# Substitutions in a nanobody against the toxin RelG

Target, bacterial toxin RelG: MAYKLRFAKSAIKDLTELDPPLVRAILRYLHQHVEMSDNPRVEGKALKGKLAEYWRYRIGDYRVLCVIQDNILTVLVIKAGHRKDIYR

Starting nanobody (VHH): QVQLVESGGGLVQAGGSLRLSCAASGILVSLNDMAWYRQDPGKQRALVARIDLFGSINYDDSVKGRFTISRDNAKNTVHLQMNSLKPEDTAVYYCNAYSRIPFESYWGQGTQVTVSS

Co-folded model of the target and the binder:
Amino acid sequence: MAYKLRFAKSAIKDLTELDPPLVRAILRYLHQHVEMSDNPRVEGKALKGKLAEYWRYRIGDYRVLCVIQDNILTVLVIKAGHRKDIYR
Amino acid sequence: QVQLVESGGGLVQAGGSLRLSCAASGILVSLNDMAWYRQDPGKQRALVARIDLFGSINYDDSVKGRFTISRDNAKNTVHLQMNSLKPEDTAVYYCNAYSRIPFESYWGQGTQVTVSS
């Protein structure tokens, strides 16, 4: 069964600051690759260094940082933003 | 503030048609799962039709082929076209919006639909 998609308060804040068409594109991407997929790691990549616990998806110039919790079949979105801003 | 305002209800003879409208403010229908529910007195609200933010549509089996949900993003409205109405469709109809961020549900005040035989 597919993973459950969850959003941390920080991600909710990030997403509410973006233009609606972009939010919808990000949500569509996450729906397709997390909720409708058996494997949330088909796309994206693991980050390194201080961010080694995070998985990153790319949607155009935007990035979504997640924690993938395999034990409870959950992808928790932590941050979303433009590639220039996401790591601040 | 989020507001959902239903309109278009009324009295109609069996076999007739009505078009319900839901005007949204404080949210965008394009970013929410939108639905129509109906409620008989003393019962819980039951799903009639849903259109999710990605455009996927679901209907209760009792209304398939007779009802059509649609969304107008430019006017920020959702509609329910109800054809071939039956007395069993008599209920209060509610517009519902479900936000996936932050997982919150919003309801209108409802509009009465009465189908006479």

The site on RelG combined a helical face with an adjoining strand. In the starting design, the nanobody's CDR1 covered target Pro20, Val23 and Arg24, CDR2 lay against Leu27, Arg28 and His31, and CDR3 reached Phe7 and Leu15. Residues are numbered sequentially along each chain, without an antibody numbering scheme.

All structures and binding effects described here were predicted by computation, and none was measured. Each variant was built on the best design so far, the incumbent, and compared with it.

## N58K

N58K in CDR2 left predicted binding about the same. Binder Asn58 had no steady contact with RelG, which may explain why adding a positive charge mattered little. The variant could not be placed confidently on the target, and the starting design remained the incumbent.

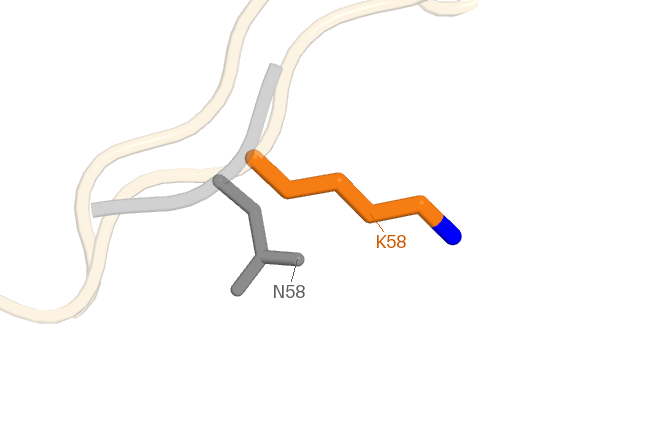
N58K, with no target residue close enough to draw; in the close-ups the old side chain is gray, the new one orange and target residues blue. Only one of the repeated predictions is pictured each time, with dashes for its possible hydrogen bonds; the text follows the consensus of the predictions, so the two can differ.

## L53Y

The CDR2 variant L53Y was expected to be a weaker binder. Binder Leu53 had rested on target Leu27, a pairing of two aliphatic side chains. Tyrosine's larger, rigid ring may have fitted poorly there, though the variant's position was too uncertain to tell. Leucine stayed.

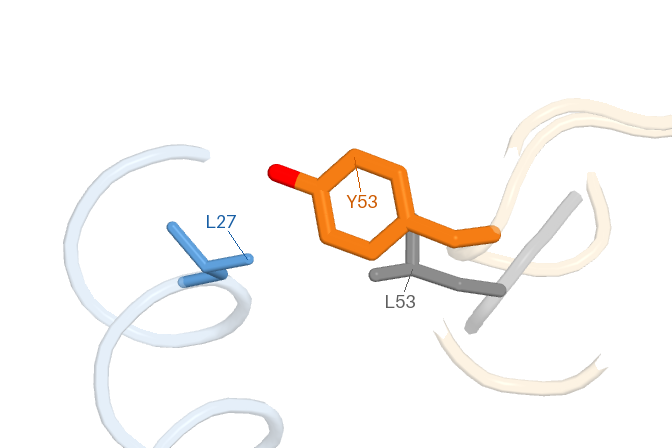
L53Y with target Leu27.

## F54L

Predicted binding was weaker with F54L, also in CDR2. Binder Phe54 had lain against target Leu27, Arg28 and His31, with a backbone hydrogen bond to Arg28. Leucine is hydrophobic too, but lacks the flat face that can cover arginine and histidine side chains. No reliable binding geometry emerged, and the substitution was dropped.

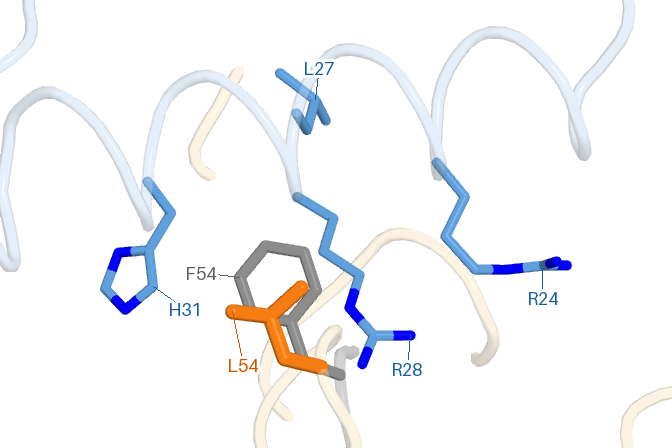
F54L with target Arg24, Leu27, Arg28 and His31.

## F54Y

F54Y also gave weaker predicted binding and was not kept. Tyrosine preserved the ring that had met target Leu27, Arg28 and His31, so aromatic character alone was apparently insufficient. The added hydroxyl may have been hard to accommodate, but the model was too uncertain to show this.

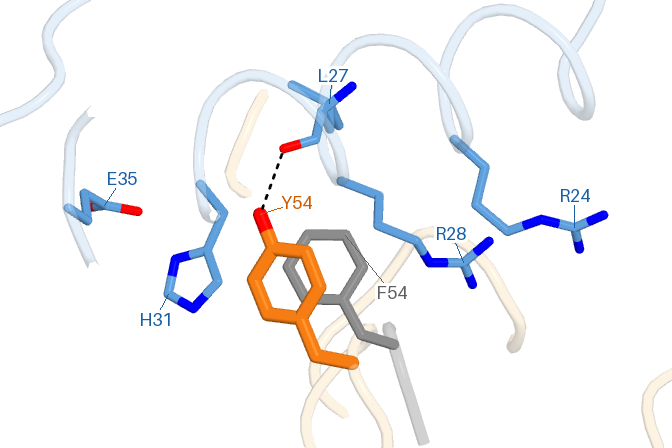
F54Y with target Arg24, Leu27, Arg28, His31 and Glu35.

## F54D

With F54D, the nanobody was expected to be a weaker binder. Aspartate could in principle pair with target Arg28, but it offers little nonpolar surface to Leu27. No dependable complex was obtained, and any charge attraction seemingly failed to make up for the missing ring. Phe54 was retained.

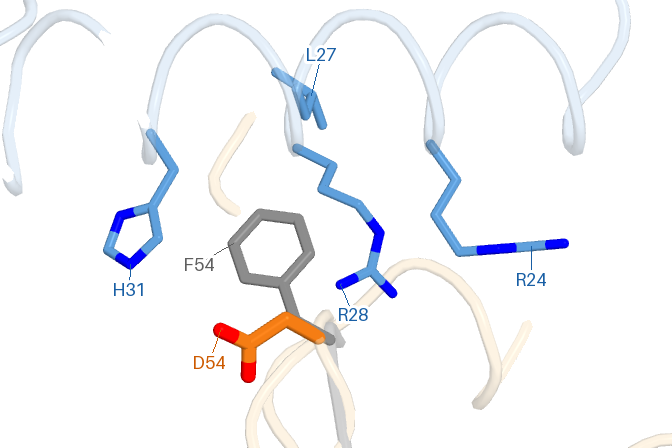
F54D laid onto the earlier design's pose, with target Arg24, Leu27, Arg28 and His31.

## F103E

F103E in CDR3 made predicted binding much stronger. Binder Phe103 had packed against target Phe7, whereas Glu103 formed a salt bridge with the neighbouring strand residue, Arg6. Pairing opposite charges was evidently worth more here than the contact between aromatic rings. This variant became the incumbent.

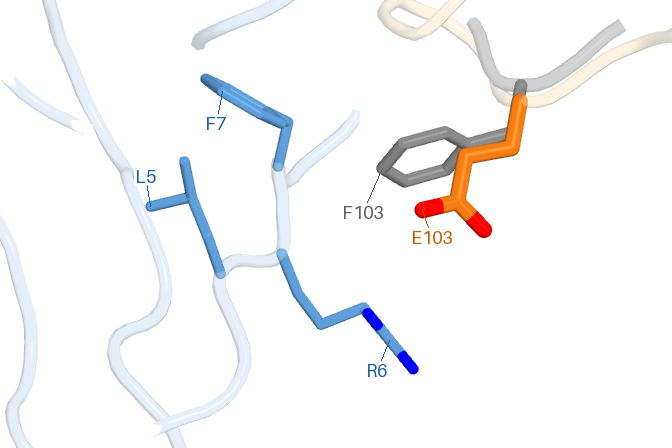
F103E with target Leu5, Arg6 and Phe7.

## F54A

Predicted binding was much weaker for F54A. In the new incumbent, binder Phe54 touched target Arg24 as well as Leu27, Arg28 and His31, and kept its backbone hydrogen bond to Arg28. A methyl group could cover little of that surface, which probably accounted for the loss. The variant had no well-defined placement and was discarded.

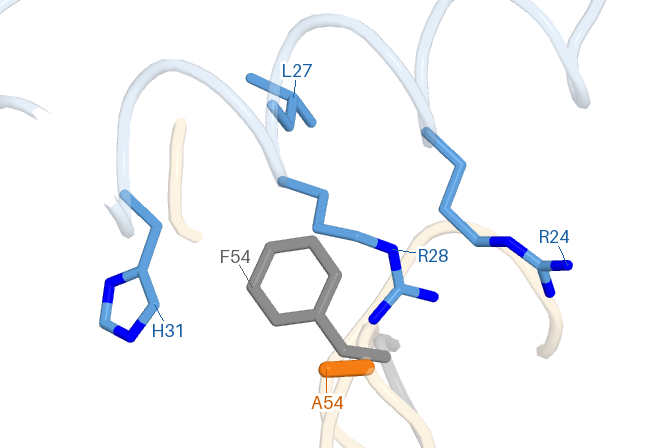
F54A laid onto the earlier design's pose, with target Arg24, Leu27, Arg28 and His31.

## I101Y

The CDR3 substitution I101Y was expected to yield a much weaker binder. Binder Ile101 had nestled among target Phe7, Leu15 and Leu27, a hydrophobic patch where strand and helices meet. Tyr101 still touched Phe7 and Leu27 but lost Leu15, and the salt bridge from binder Glu103 to target Arg6 disappeared. The bulkier ring may have shifted the loop and so disturbed a nearby interaction. Isoleucine stayed.

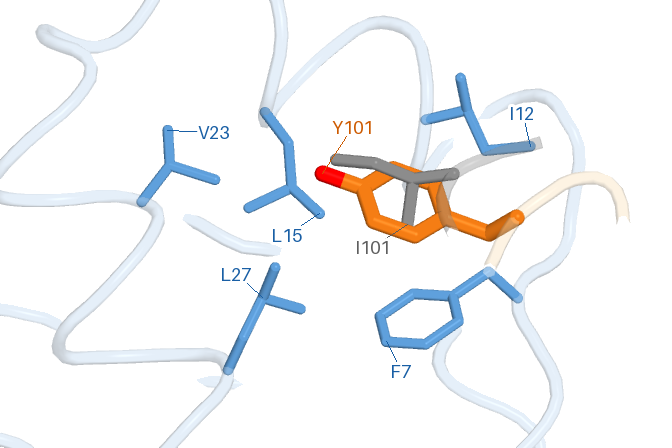
I101Y with target Phe7, Ile12, Leu15, Val23 and Leu27.

## L53F

L53F led to much weaker predicted binding and was set aside. In the incumbent, binder Leu53 sat against target Arg24 and Leu27; the variant could not be positioned with confidence. Since phenylalanine lacks tyrosine's hydroxyl, size or shape now seemed a likelier problem at this position than polarity alone.

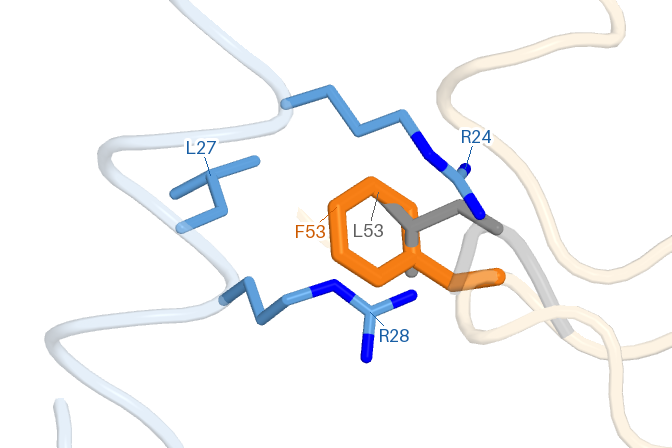
L53F with target Arg24, Leu27 and Arg28.

## F54P

The F54P variant was expected to be a much weaker binder. Proline removed the ring that had spanned target Arg24, Leu27, Arg28 and His31. It also constrains the backbone, which might have disrupted the hydrogen bond to Arg28. The unreliable model could not separate these effects, and Phe54 remained.

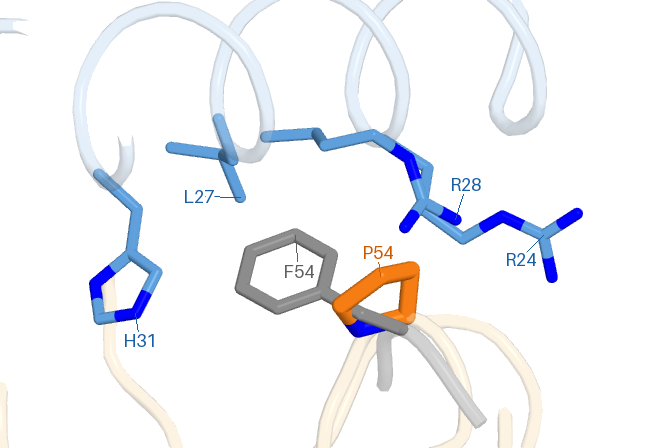
F54P laid onto the earlier design's pose, with target Arg24, Leu27, Arg28 and His31.

## P102K

Predicted binding was stronger with P102K in CDR3. Binder Pro102 and its replacement both packed against target Ile12, so the contacts did not explain the gain. Lysine's hydrocarbon stem can provide nonpolar contact, and removing proline may have let the loop settle more comfortably. The new incumbent carried P102K/F103E.

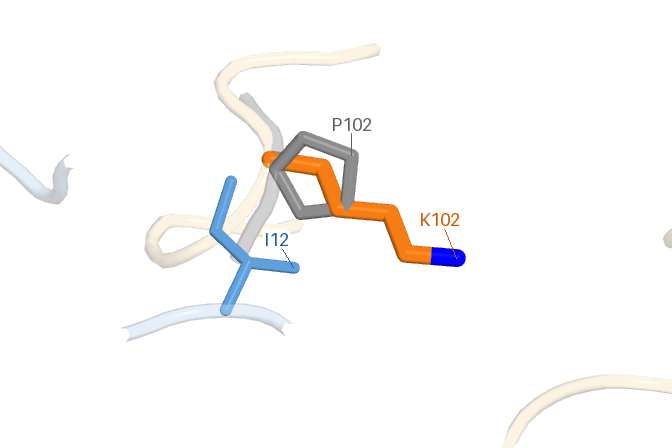
P102K with target Ile12.

## L28V

L28V in CDR1 left predicted binding essentially unchanged. Binder Val28 rested on target Pro20 just as Leu28 had, suggesting that either aliphatic side chain sufficed for this contact. The incumbent kept its leucine.

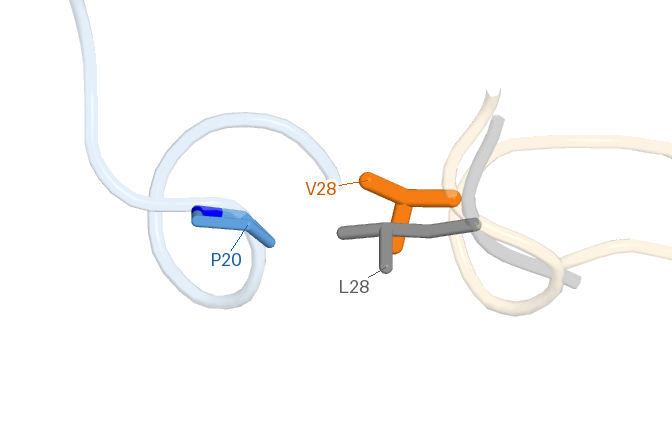
L28V with target Pro20.

## F54L with P102K/F103E

Added to the current incumbent, F54L gave much weaker predicted binding. Binder Phe54 still lay against target Leu27, Arg28 and His31, and leucine again left the complex poorly defined. The CDR3 substitutions had apparently not made the ring dispensable, and it was retained.

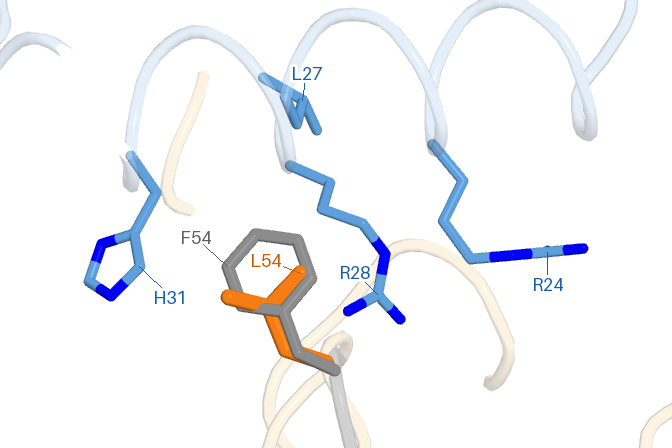
F54L with target Arg24, Leu27, Arg28 and His31.

## L53R

L53R was expected to make the nanobody a much weaker binder. It put a long, charged side chain where binder Leu53 had met hydrophobic target Leu27, on a helix already bearing Arg24 and Arg28. Bulk, charge or both may have been responsible, as no trustworthy geometry was found. The incumbent stood.

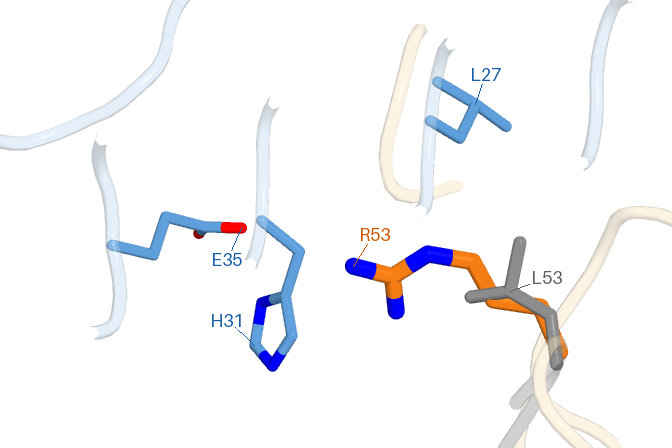
L53R with target Leu27, His31 and Glu35.

## L31S

For L31S in CDR1, predicted binding was weaker. Binder Leu31 had covered target Pro20, Val23 and Arg24, whereas the small, polar Ser31 only grazed Pro20 and Arg24. Neighbouring binder Ser30 gained hydrogen bonds to Arg24, including one involving the backbone, but these apparently did not repay the lost nonpolar packing. The variant was dropped.

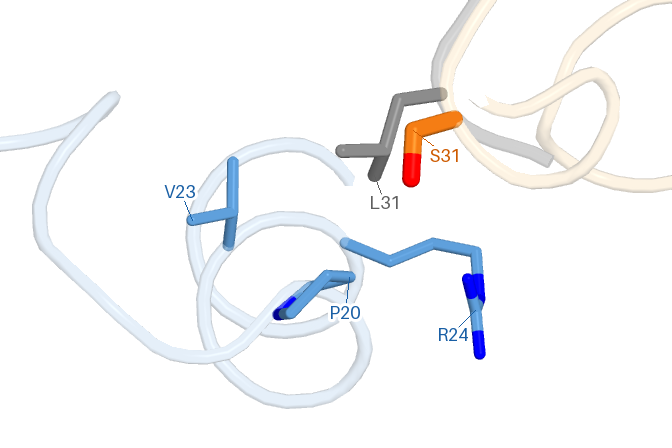
L31S with target Pro20, Val23 and Arg24.

## I101R

Predicted binding became much weaker with I101R. In this incumbent, binder Ile101 contacted target Ile12, Leu15 and Leu27, none of which can pair with a charge. The variant's placement was uncertain, but together with I101Y it suggested that the patch disfavored long side chains with polar ends. Ile101 was kept.

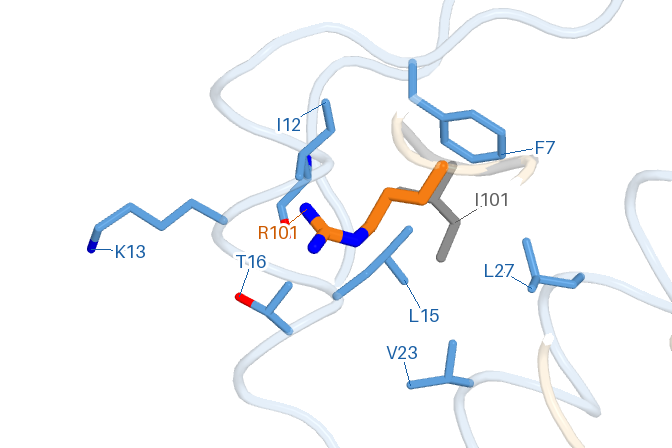
I101R laid onto the earlier design's pose, with target residues including Phe7, Ile12, Leu15 and Leu27.

## R100Y

The CDR3 variant R100Y was expected to be a much weaker binder. Binder Arg100 had only brushed target Phe7, His31 and Glu35. Tyr100 packed against Leu5 and Glu35 and formed hydrogen bonds to His31 and Glu35, but binder Ile101 lost its contact with target Leu15. As with I101Y, that loss accompanied a poorer result, hinting that the seating of residue 101 outweighed the new contacts. Removing a positive charge near Glu35 may also have contributed. Arginine stayed.

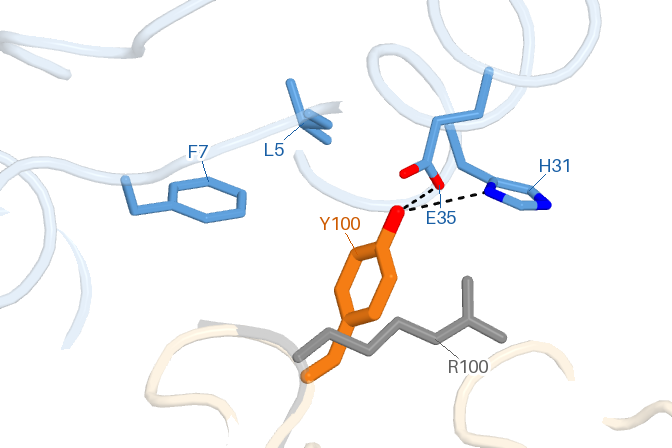
R100Y with target Leu5, Phe7, His31 and Glu35.

## S30Y

With S30Y in CDR1, predicted binding was about the same. Binder Ser30 had made only slight contact with target Arg24, while Tyr30 packed against it and formed a backbone hydrogen bond. Binder Leu53 also gained a backbone hydrogen bond to Arg24, but binder Arg71 came close to that same positive residue. Repulsion may have offset the gains, and the incumbent was unchanged.

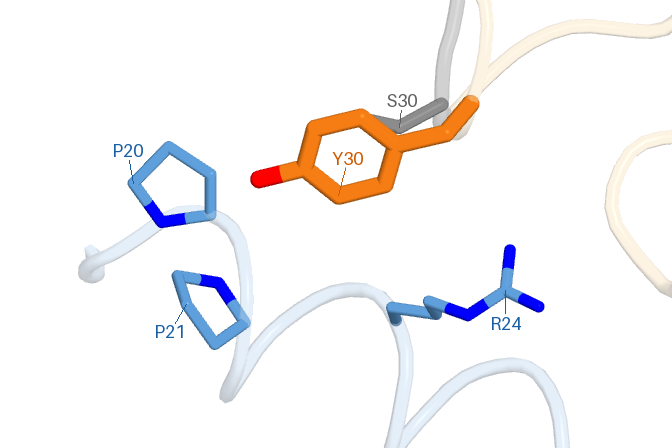
S30Y with target Pro20, Pro21 and Arg24.

## The final design

The best design overall carried P102K/F103E and was expected to be a much stronger binder than the starting nanobody. Its modelled interface was of moderate confidence.

Final nanobody: QVQLVESGGGLVQAGGSLRLSCAASGILVSLNDMAWYRQDPGKQRALVARIDLFGSINYDDSVKGRFTISRDNAKNTVHLQMNSLKPEDTAVYYCNAYSRIKEESYWGQGTQVTVSS

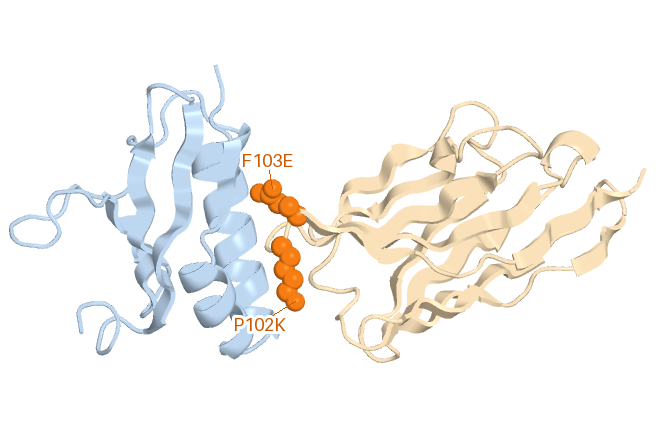
The whole final complex, with RelG pale blue, the nanobody pale orange and the side chains changed by P102K/F103E as orange spheres.

## What RelG wanted from a binder

The predictions favored a largely hydrophobic interface with a salt bridge at the strand. In CDR3, they favored compact, aliphatic Ile101 against target Ile12, Leu15 and Leu27, and acidic Glu103 paired with target Arg6. Lysine was preferred to proline at binder position 102, beside target Ile12, for reasons that remained unclear.

In CDR2, the predictions favored Leu53 on target Leu27 and the plain aromatic ring of Phe54 across target Leu27, Arg28 and His31. In CDR1, they favored hydrophobic Leu31 over target Pro20, Val23 and Arg24, while leucine or valine served at binder position 28. Positions 30 and 58 tolerated the substitutions tried.

On the binder, the predictions argued against larger side chains at 53 and 101, serine at 31, tyrosine at 100 and every tested replacement of Phe54, even tyrosine. Added hydrogen bonds brought no predicted benefit when they came with lost hydrophobic packing or with like charges drawn together.